# Designing a minibinder for a photolyase/cryptochrome domain

How do you cover an oily protein surface while satisfying the polar groups around it? That is the problem posed by this site on a protostome protein containing a photolyase/cryptochrome alpha/beta domain. Tryptophan, leucine and valine side chains lie beside arginines, glutamines and aspartates, and burying a polar group without a partner usually costs energy.

Target sequence: MSAGTITCRRNKKMTKRSIHWFRKGLRLHDNPALLAACENAVDVKPIFILDPWFASNARVGVNRWRFLLQTLQNLDQSLKKYNSRLHVVRGTPGEVFPELFKQWETTHLTFELDIEPYAKVRDAAVKALSEKSGVEVMTFVSNTLYDTEK

Starting binder, 69 residues: SEEERREEAKKIAEKALEDFLKKSKGASPGEVNLLFFKAMQTYIDAEEGATLEDAIEVFLKILDEYEAQ

Folding the sequences together gives this model.
Amino acid sequence: MSAGTITCRRNKKMTKRSIHWFRKGLRLHDNPALLAACENAVDVKPIFILDPWFASNARVGVNRWRFLLQTLQNLDQSLKKYNSRLHVVRGTPGEVFPELFKQWETTHLTFELDIEPYAKVRDAAVKALSEKSGVEVMTFVSNTLYDTEK
Amino acid sequence: SEEERREEAKKIAEKALEDFLKKSKGASPGEVNLLFFKAMQTYIDAEEGATLEDAIEVFLKILDEYEAQ
Repeated sequence: MSAGTITCRRNKKMTKRSIHWFRKGLRLHDNPALLAACENAVDVKPIFILDPWFASNARVGVNRWRFLLQTLQNLDQSLKKYNSRLHVVRGTPGEVFPELFKQWETTHLTFELDIEPYAKVRDAAVKALSEKSGVEVMTFVSNTLYDTEK
Repeated sequence: SEEERREEAKKIAEKALEDFLKKSKGASPGEVNLLFFKAMQTYIDAEEGATLEDAIEVFLKILDEYEAQ
């Protein structure tokens, strides 16, 4: 037993480092998942993933892109008021998260639930890879009329 | 030179957006979506170290130009 091994090891689970994954709830207010990411955290990385899925032929054209880009810009400006910023990353969640978890020493991942079928499959895969990496996933239902009607 | 490399990268990035404007004329909404996504990716790849949030204002201006044509 070496003293270096004892002194160099810290329990990473005691130091909370969060990623908040923005998908559809691109707002700071009324966001329980974001609040959970921030609670007792020493570091919170807000991200948006530019997934190739957005390029599918099922997506409608320019108006949705304009709305998304404007929303991301406003979100980033709002985050800067809190000495933060939006991290926009390219790739699929399966490619992105393992690298981010390692790079940022992430302990917690938060996001709002999405009820669409493709999102359920994607999110289940993300939860599985997060658990494999020792990252706790915390998910929240958006309590709005839009969510209950869809 | 470093200056020449950056200028060539800027030209490649700007060309990607110009190609979007050209190819998207008369295209279906789905085709425009694909073309715009690829143009954004090419722009970011050509602008070394650029991220989407750094380029959002440029992309919004290109969408304005697309809608004006």

The binder meets the site with its second and third helices. Every structure and outcome here comes from a prediction model, and none was measured in a binding experiment. A script chooses the mutations, always in the binder, and each design is built on and compared with the current lead, the best design so far.

1. What does Y66K do near the end of helix 3? By the model, it makes the design much less likely to bind. The binder's Tyr66 rests against target Val62, whereas the lysine version yields no reliable complex. A flexible, charged chain may be a poor cover for valine. The starting design remains the current lead.

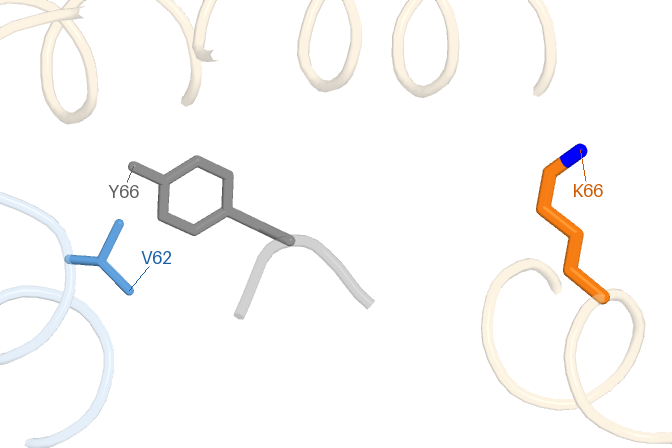
Y66K laid onto the earlier pose near target Val62, with the old side chain gray, the new one orange and target residues blue. Throughout, dashed lines are the polar contacts of just the one model drawn; a bond that most other predictions lack is treated as absent in the text.

2. How do F37I, D45N and Y66W fare together? Predicted binding becomes much less likely. The binder's Phe37 spans target Leu50, Asp51, Pro52, Phe54, Ala55 and Trp65, but isoleucine reaches only the last two. Asparagine gives up the salt bridge from binder Asp45 to target Arg90, while tryptophan still meets target Val62. Either loss could be responsible.

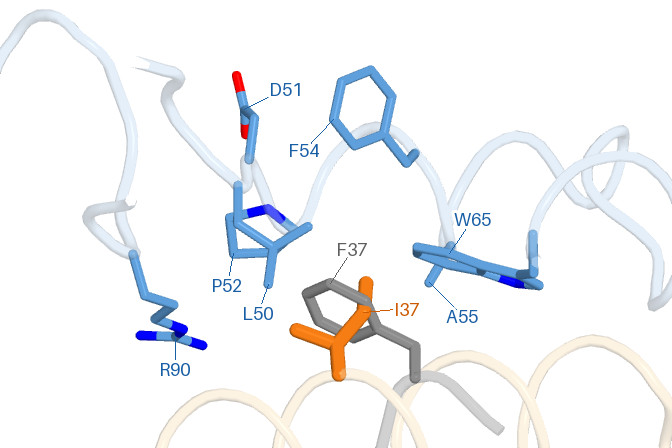
F37I with target Leu50, Pro52, Phe54, Ala55 and Trp65.

3. What comes of I44M, E53Q and E67L? This design is more likely to bind, by the model, and becomes the current lead. Binder Met44 lies against target Arg90, which isoleucine only grazed. Binder Glu53 had no steady partner, but glutamine hydrogen-bonds to target Asp76 and the Gln73 backbone and touches Gln77. An amide can donate hydrogen bonds where a carboxylate would repel aspartate. Binder Leu67 keeps target Val62 but forfeits a salt bridge to Arg66. The individual contributions cannot be separated here.

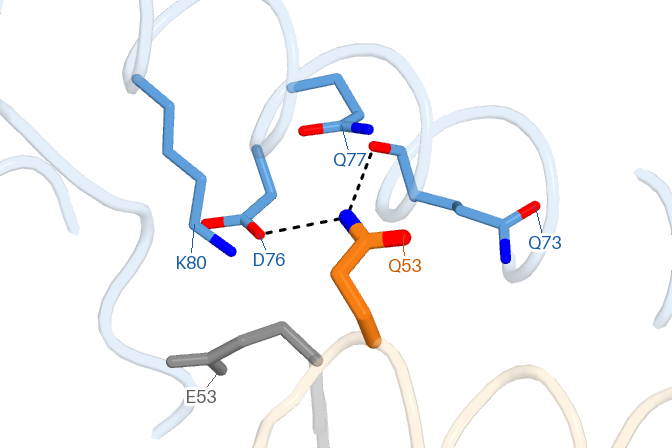
E53Q with target Gln73, Asp76, Gln77 and Lys80, the earlier binder laid onto the variant's pose.

4. Where do M44I, L52S and L67E take the design? The model rates it less likely to bind. Binder Ile44 still meets target Arg90, and Glu67 regains its salt bridge to target Arg66. Binder Leu52 had nestled against target Asp76, Leu86 and Val88; serine keeps Val88 and hydrogen-bonds to Arg85 and the Leu86 backbone. Binder Gln53 loses its hydrogen bonds, so the new polar contacts may not repay what is lost.

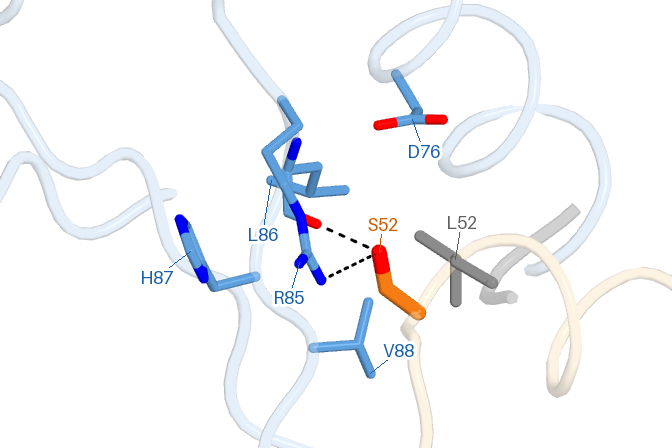
L52S with target Asp76, Arg85, Leu86 and Val88.

5. What about L52Y, in helix 3? Binding is much less likely, according to the model. Tyrosine keeps target Val88 and reaches Leu50 but leaves Asp76 and Leu86. Binder Ile56 also loses target Leu72, and binder Gln53 its bond to the target's Gln73 backbone. The polar hydroxyl may be hard to accommodate in this largely oily patch.

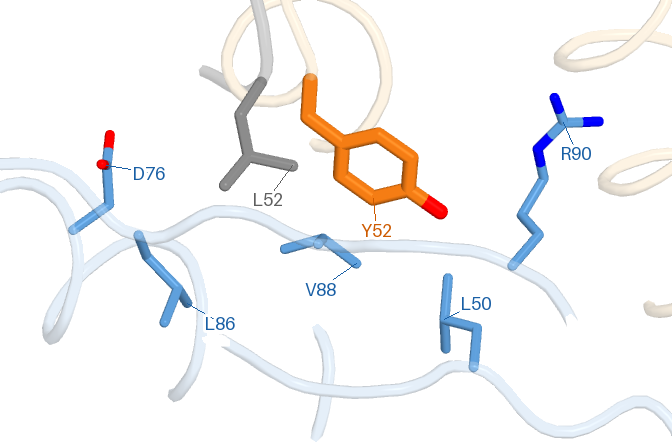
L52Y with target Leu50, Asp76, Leu86 and Val88.

6. How does helix 2 respond to F36L? The design comes out much less likely to bind in the model. Binder Phe36 bridges target Trp65 and Leu69, while leucine touches only Trp65. Binder Met40 picks up target Leu69, but binder Gln53 loses its hydrogen bonds. The ring's breadth seems to matter as well as its hydrophobicity.

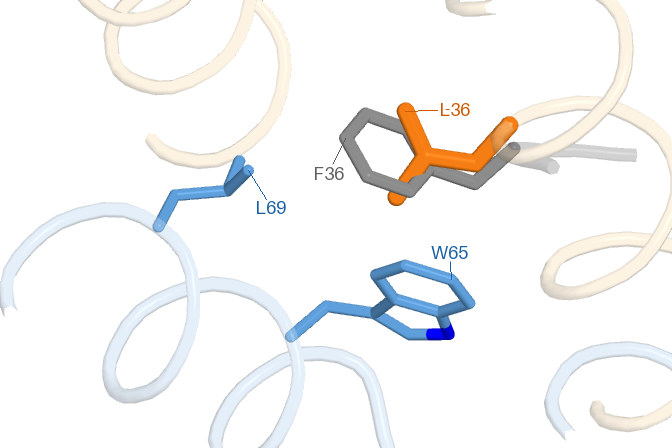
F36L with target Trp65 and Leu69.

7. What follows from F37I, Q53Y and L63Y? The model finds binding much less likely and cannot place the binder with confidence. The mutations alter binder Phe37's broad contact, Gln53's hydrogen bonds, and Leu63's fit against target Val62, Trp65 and Arg66. Without a dependable structure, the cause remains open.

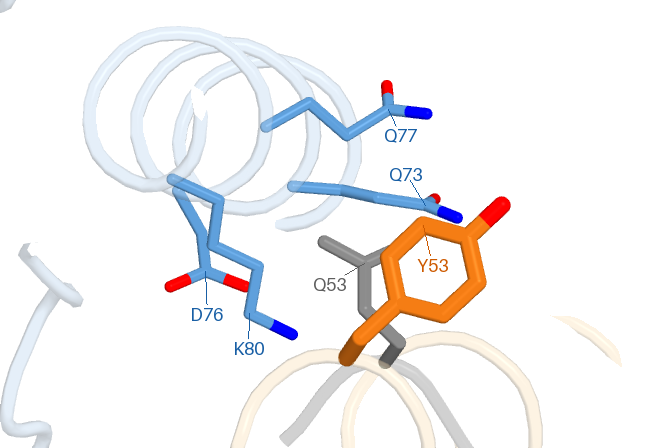
Q53Y with target Gln73, Asp76, Gln77 and Lys80.

8. What happens with M44K, Q53L and Y66A? This combination is much less likely to bind, by the model, and no trustworthy complex emerges. Lysine puts a positive charge where methionine met target Arg90, leucine lacks glutamine's hydrogen-bonding amide, and alanine removes the ring beside target Val62. Any of these could contribute.

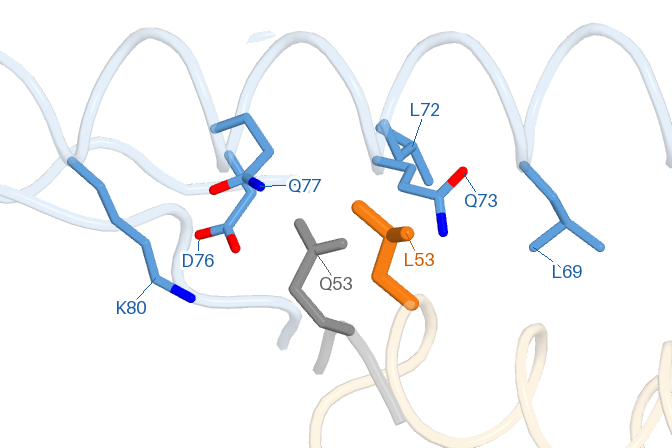
Q53L laid onto the earlier pose, with target Gln73, Asp76, Gln77 and Lys80.

9. What does L67E do on its own? It makes binding more likely, by the model, and is carried forward. Glutamate touches target Val62 as leucine did and restores the salt bridge to target Arg66, apparently serving both neighbours. The current lead now holds I44M and E53Q, and the gain in design 3 seems to have come despite E67L.

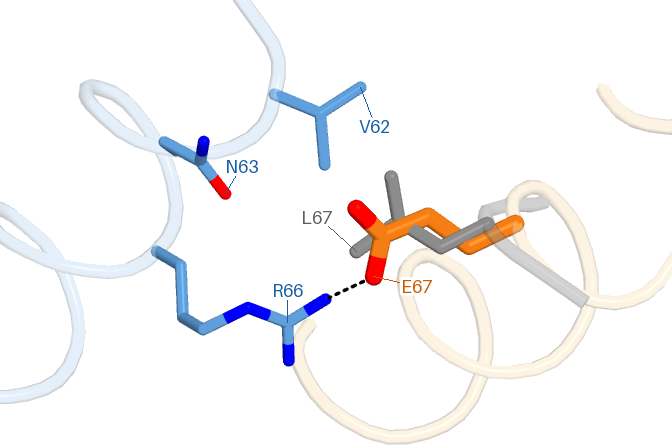
L67E with target Val62, Asn63 and Arg66.

10. How does N33L play out in helix 2? The predicted chance of binding falls sharply. Binder Asn33 hydrogen-bonds to target Trp65 and the backbones of Phe54 and Ala55, and touches Val60. Leucine is similar in size, but its side chain cannot make those bonds, which may explain why the model finds no convincing arrangement.

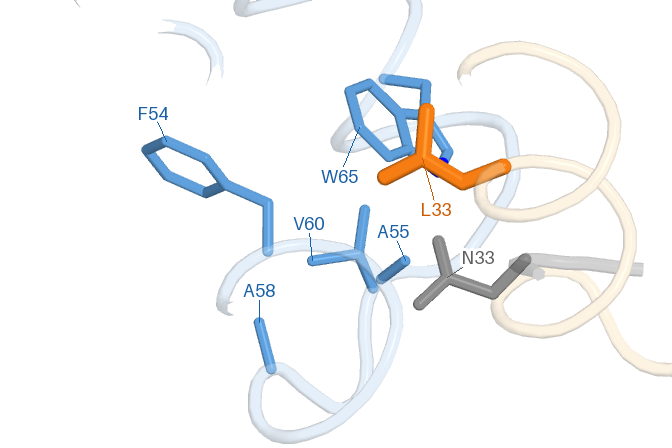
N33L laid onto the earlier pose, with target Phe54, Ala55, Val60 and Trp65.

11. What is the effect of M44V, A50P and Q53S? By the model, the design is much less likely to bind. Binder Met44 covers target Val88 and Arg90 in the current lead, but valine makes no steady contact. Serine merely brushes target Gln73, Asp76 and Lys80, losing glutamine's hydrogen bonds. Binder position 50, in a loop, has no steady partner either way. Shortened reach is a plausible cause.

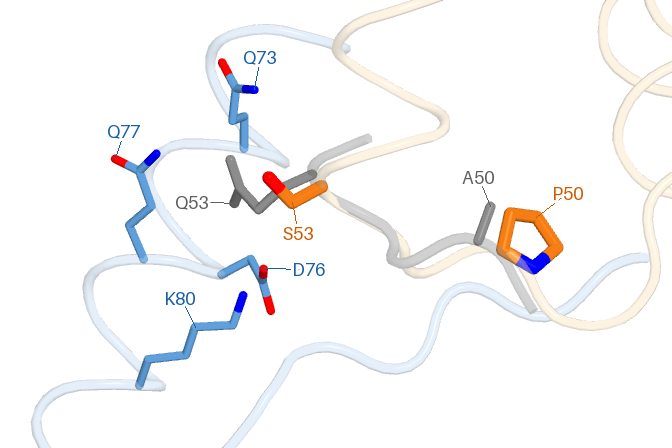
Q53S and A50P with target Gln73, Asp76, Gln77 and Lys80.

12. How do M40L, Q53S and E57K compare with the current lead? They leave the design less likely to bind, by the model. Binder position 40 trades target Trp65 for Leu50. Binder Ser53 bonds to target Gln73 through its own backbone but misses Asp76 and Gln77. Binder position 57 hardly reaches target Gln73 with either charge, so the other two mutations are the likelier causes.

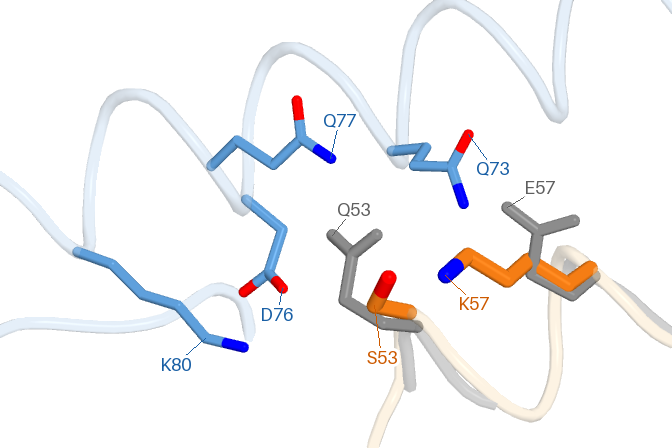
Q53S and E57K with target Gln73, Asp76, Gln77 and Lys80.

13. What does L52F bring? The model finds the design about as likely to bind as the current lead, which stays. Phenylalanine keeps target Val88 and exchanges Asp76 and Leu86 for Leu50 and Leu69. Binder Gln41 gains a hydrogen bond to target Arg90, while binder Gln53 loses its bonds to target Gln73 and Asp76. A ring evidently can fit, which points to the hydroxyl as tyrosine's problem, although those designs also differ at position 67.

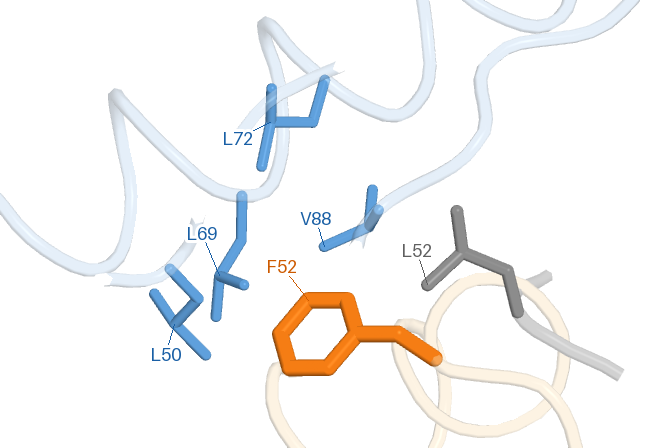
L52F with target Leu50, Leu69, Leu72 and Val88, the earlier binder laid onto the variant's pose.

14. And F36I? It is much less likely to bind, by the model. Like leucine, isoleucine keeps target Trp65 and loses Leu69. Both single mutations suggest that binder position 36 needs to span the pair.

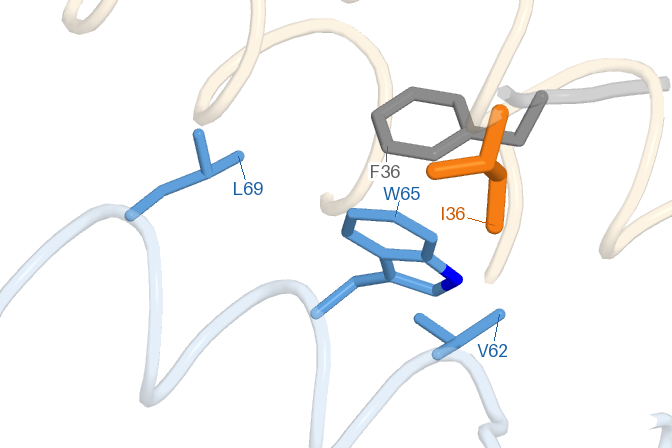
F36I with target Val62, Trp65 and Leu69.

15. What does M44V do alone? The modelled likelihood of binding drops steeply. Valine loses methionine's contacts with target Val88 and Arg90, probably because it is too short. This mutation could by itself account for the result of design 11.

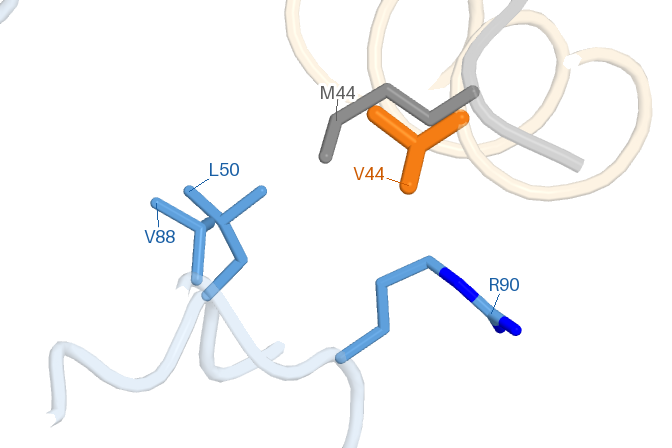
M44V with target Leu50, Val88 and Arg90.

16. Where do N33Q, M40L and E67D leave the design? It is much less likely to bind, the model indicates. The longer amide at binder position 33 rests on target Ala58 and Gly61 without asparagine's hydrogen bonds. Binder Leu40 keeps target Trp65 and adds Leu50, while binder Asp67 holds target Arg66 but loses Val62. Binder Gln53 also loses bonds. The amide's length may matter, though it is not tested alone.

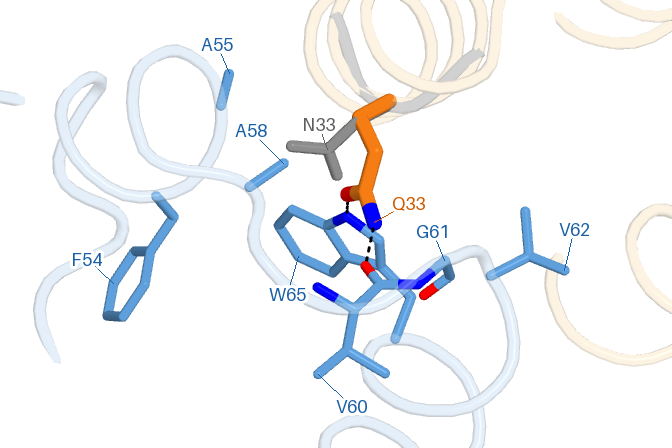
N33Q with target Phe54, Ala55, Ala58, Gly61 and Trp65.

17. What results from M40I, E57L and E67D? The model again makes binding much less likely. Binder Ile40 still touches target Trp65, and binder Leu57 skims target Gln73 as glutamate did. Binder Asp67 keeps the salt bridge to target Arg66 but lets go of Val62. These modest contact changes do not readily explain so large a drop.

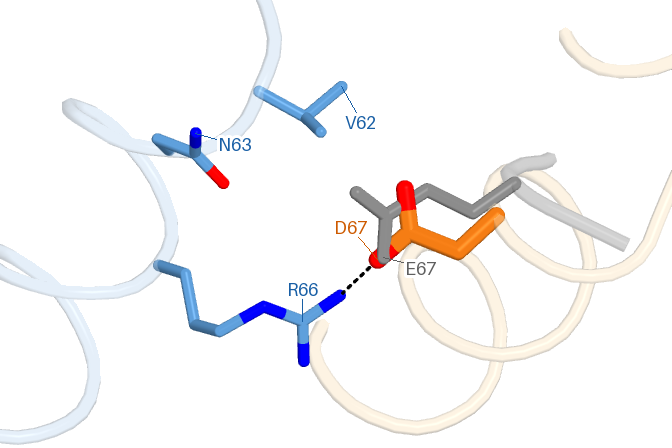
E67D with target Val62, Asn63 and Arg66.

18. How do F37N, D64Q and E67Y turn out? Binding becomes much less likely in the model, which settles on no dependable complex. A small polar side chain replaces binder Phe37's ring, and both acids that pair with target Arg66 disappear. Lost packing and lost charge pairing are both plausible causes.

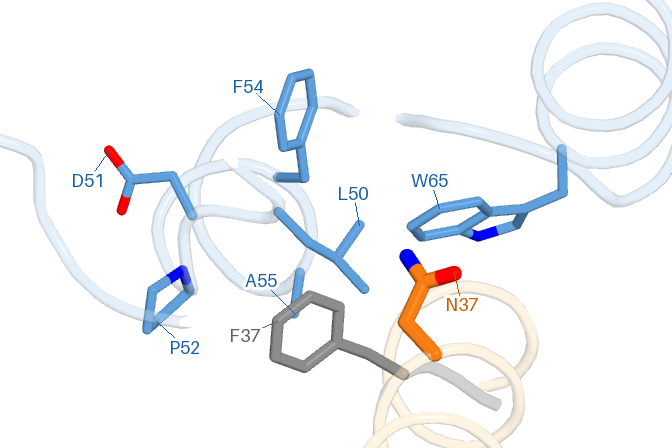
F37N laid onto the earlier pose, with target Leu50, Pro52, Phe54, Ala55 and Trp65.

19. What does L60E do in helix 3? By the model, the design is less likely to bind. Binder Leu60 fits against target Arg66, Leu69 and Gln70, whereas glutamate offers only a hydrogen bond to Gln70. That bond apparently does not make up for the lost nonpolar contact.

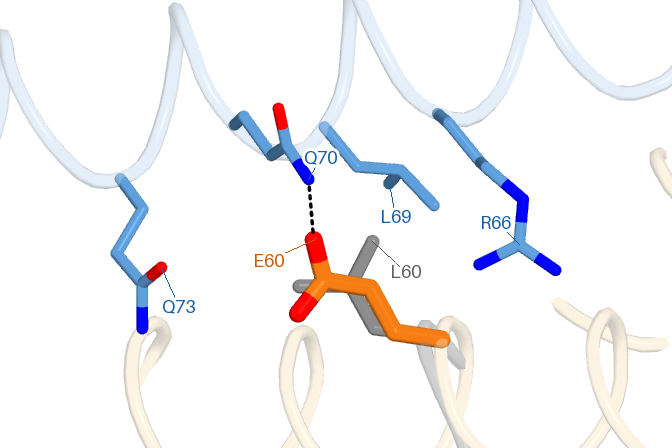
L60E with target Arg66, Leu69, Gln70 and Gln73.

The best overall is design 9, which differs from the start by I44M and E53Q. By the model, it is much more likely to bind than the starting design, and its interface is predicted with confidence.

Final binder: SEEERREEAKKIAEKALEDFLKKSKGASPGEVNLLFFKAMQTYMDAEEGATLQDAIEVFLKILDEYEAQ

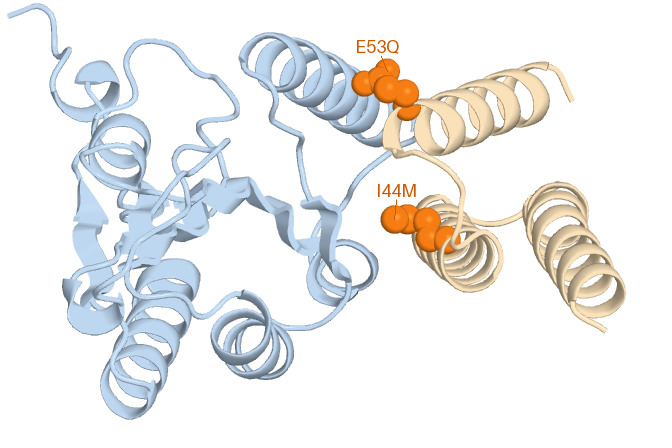
The final complex, with the target pale blue, the binder pale orange and the side chains that differ from the start as orange spheres.

What does this target want from a binder? The predictions favor a broad hydrophobic centre: binder Phe36 and Phe37 around target Trp65, with Met40, Ile56, Phe59, Leu60 and Leu63 covering the target helix that carries it. They also favor leucine or phenylalanine at binder position 52 beside target Val88, methionine at 44 reaching target Val88 and Arg90, and a ring at 66 against target Val62.

Around that centre, the predictions favor polar groups that reach their partners. Binder Asn33 bonds to the target backbone and Trp65, and binder Gln53 to target Gln73, Asp76 and Gln77. Binder Asp45 pairs with target Arg90, and binder Asp64 and Glu67 with target Arg66. Support for positions 37, 40, 45, 53, 63 and 64 comes from combined mutations, and positions 56 and 59 were never varied. The predictions argue against shrinking the rings, shortening Met44, replacing Asn33 with leucine, or putting a hydroxyl or charge where the binder covers oily target surface.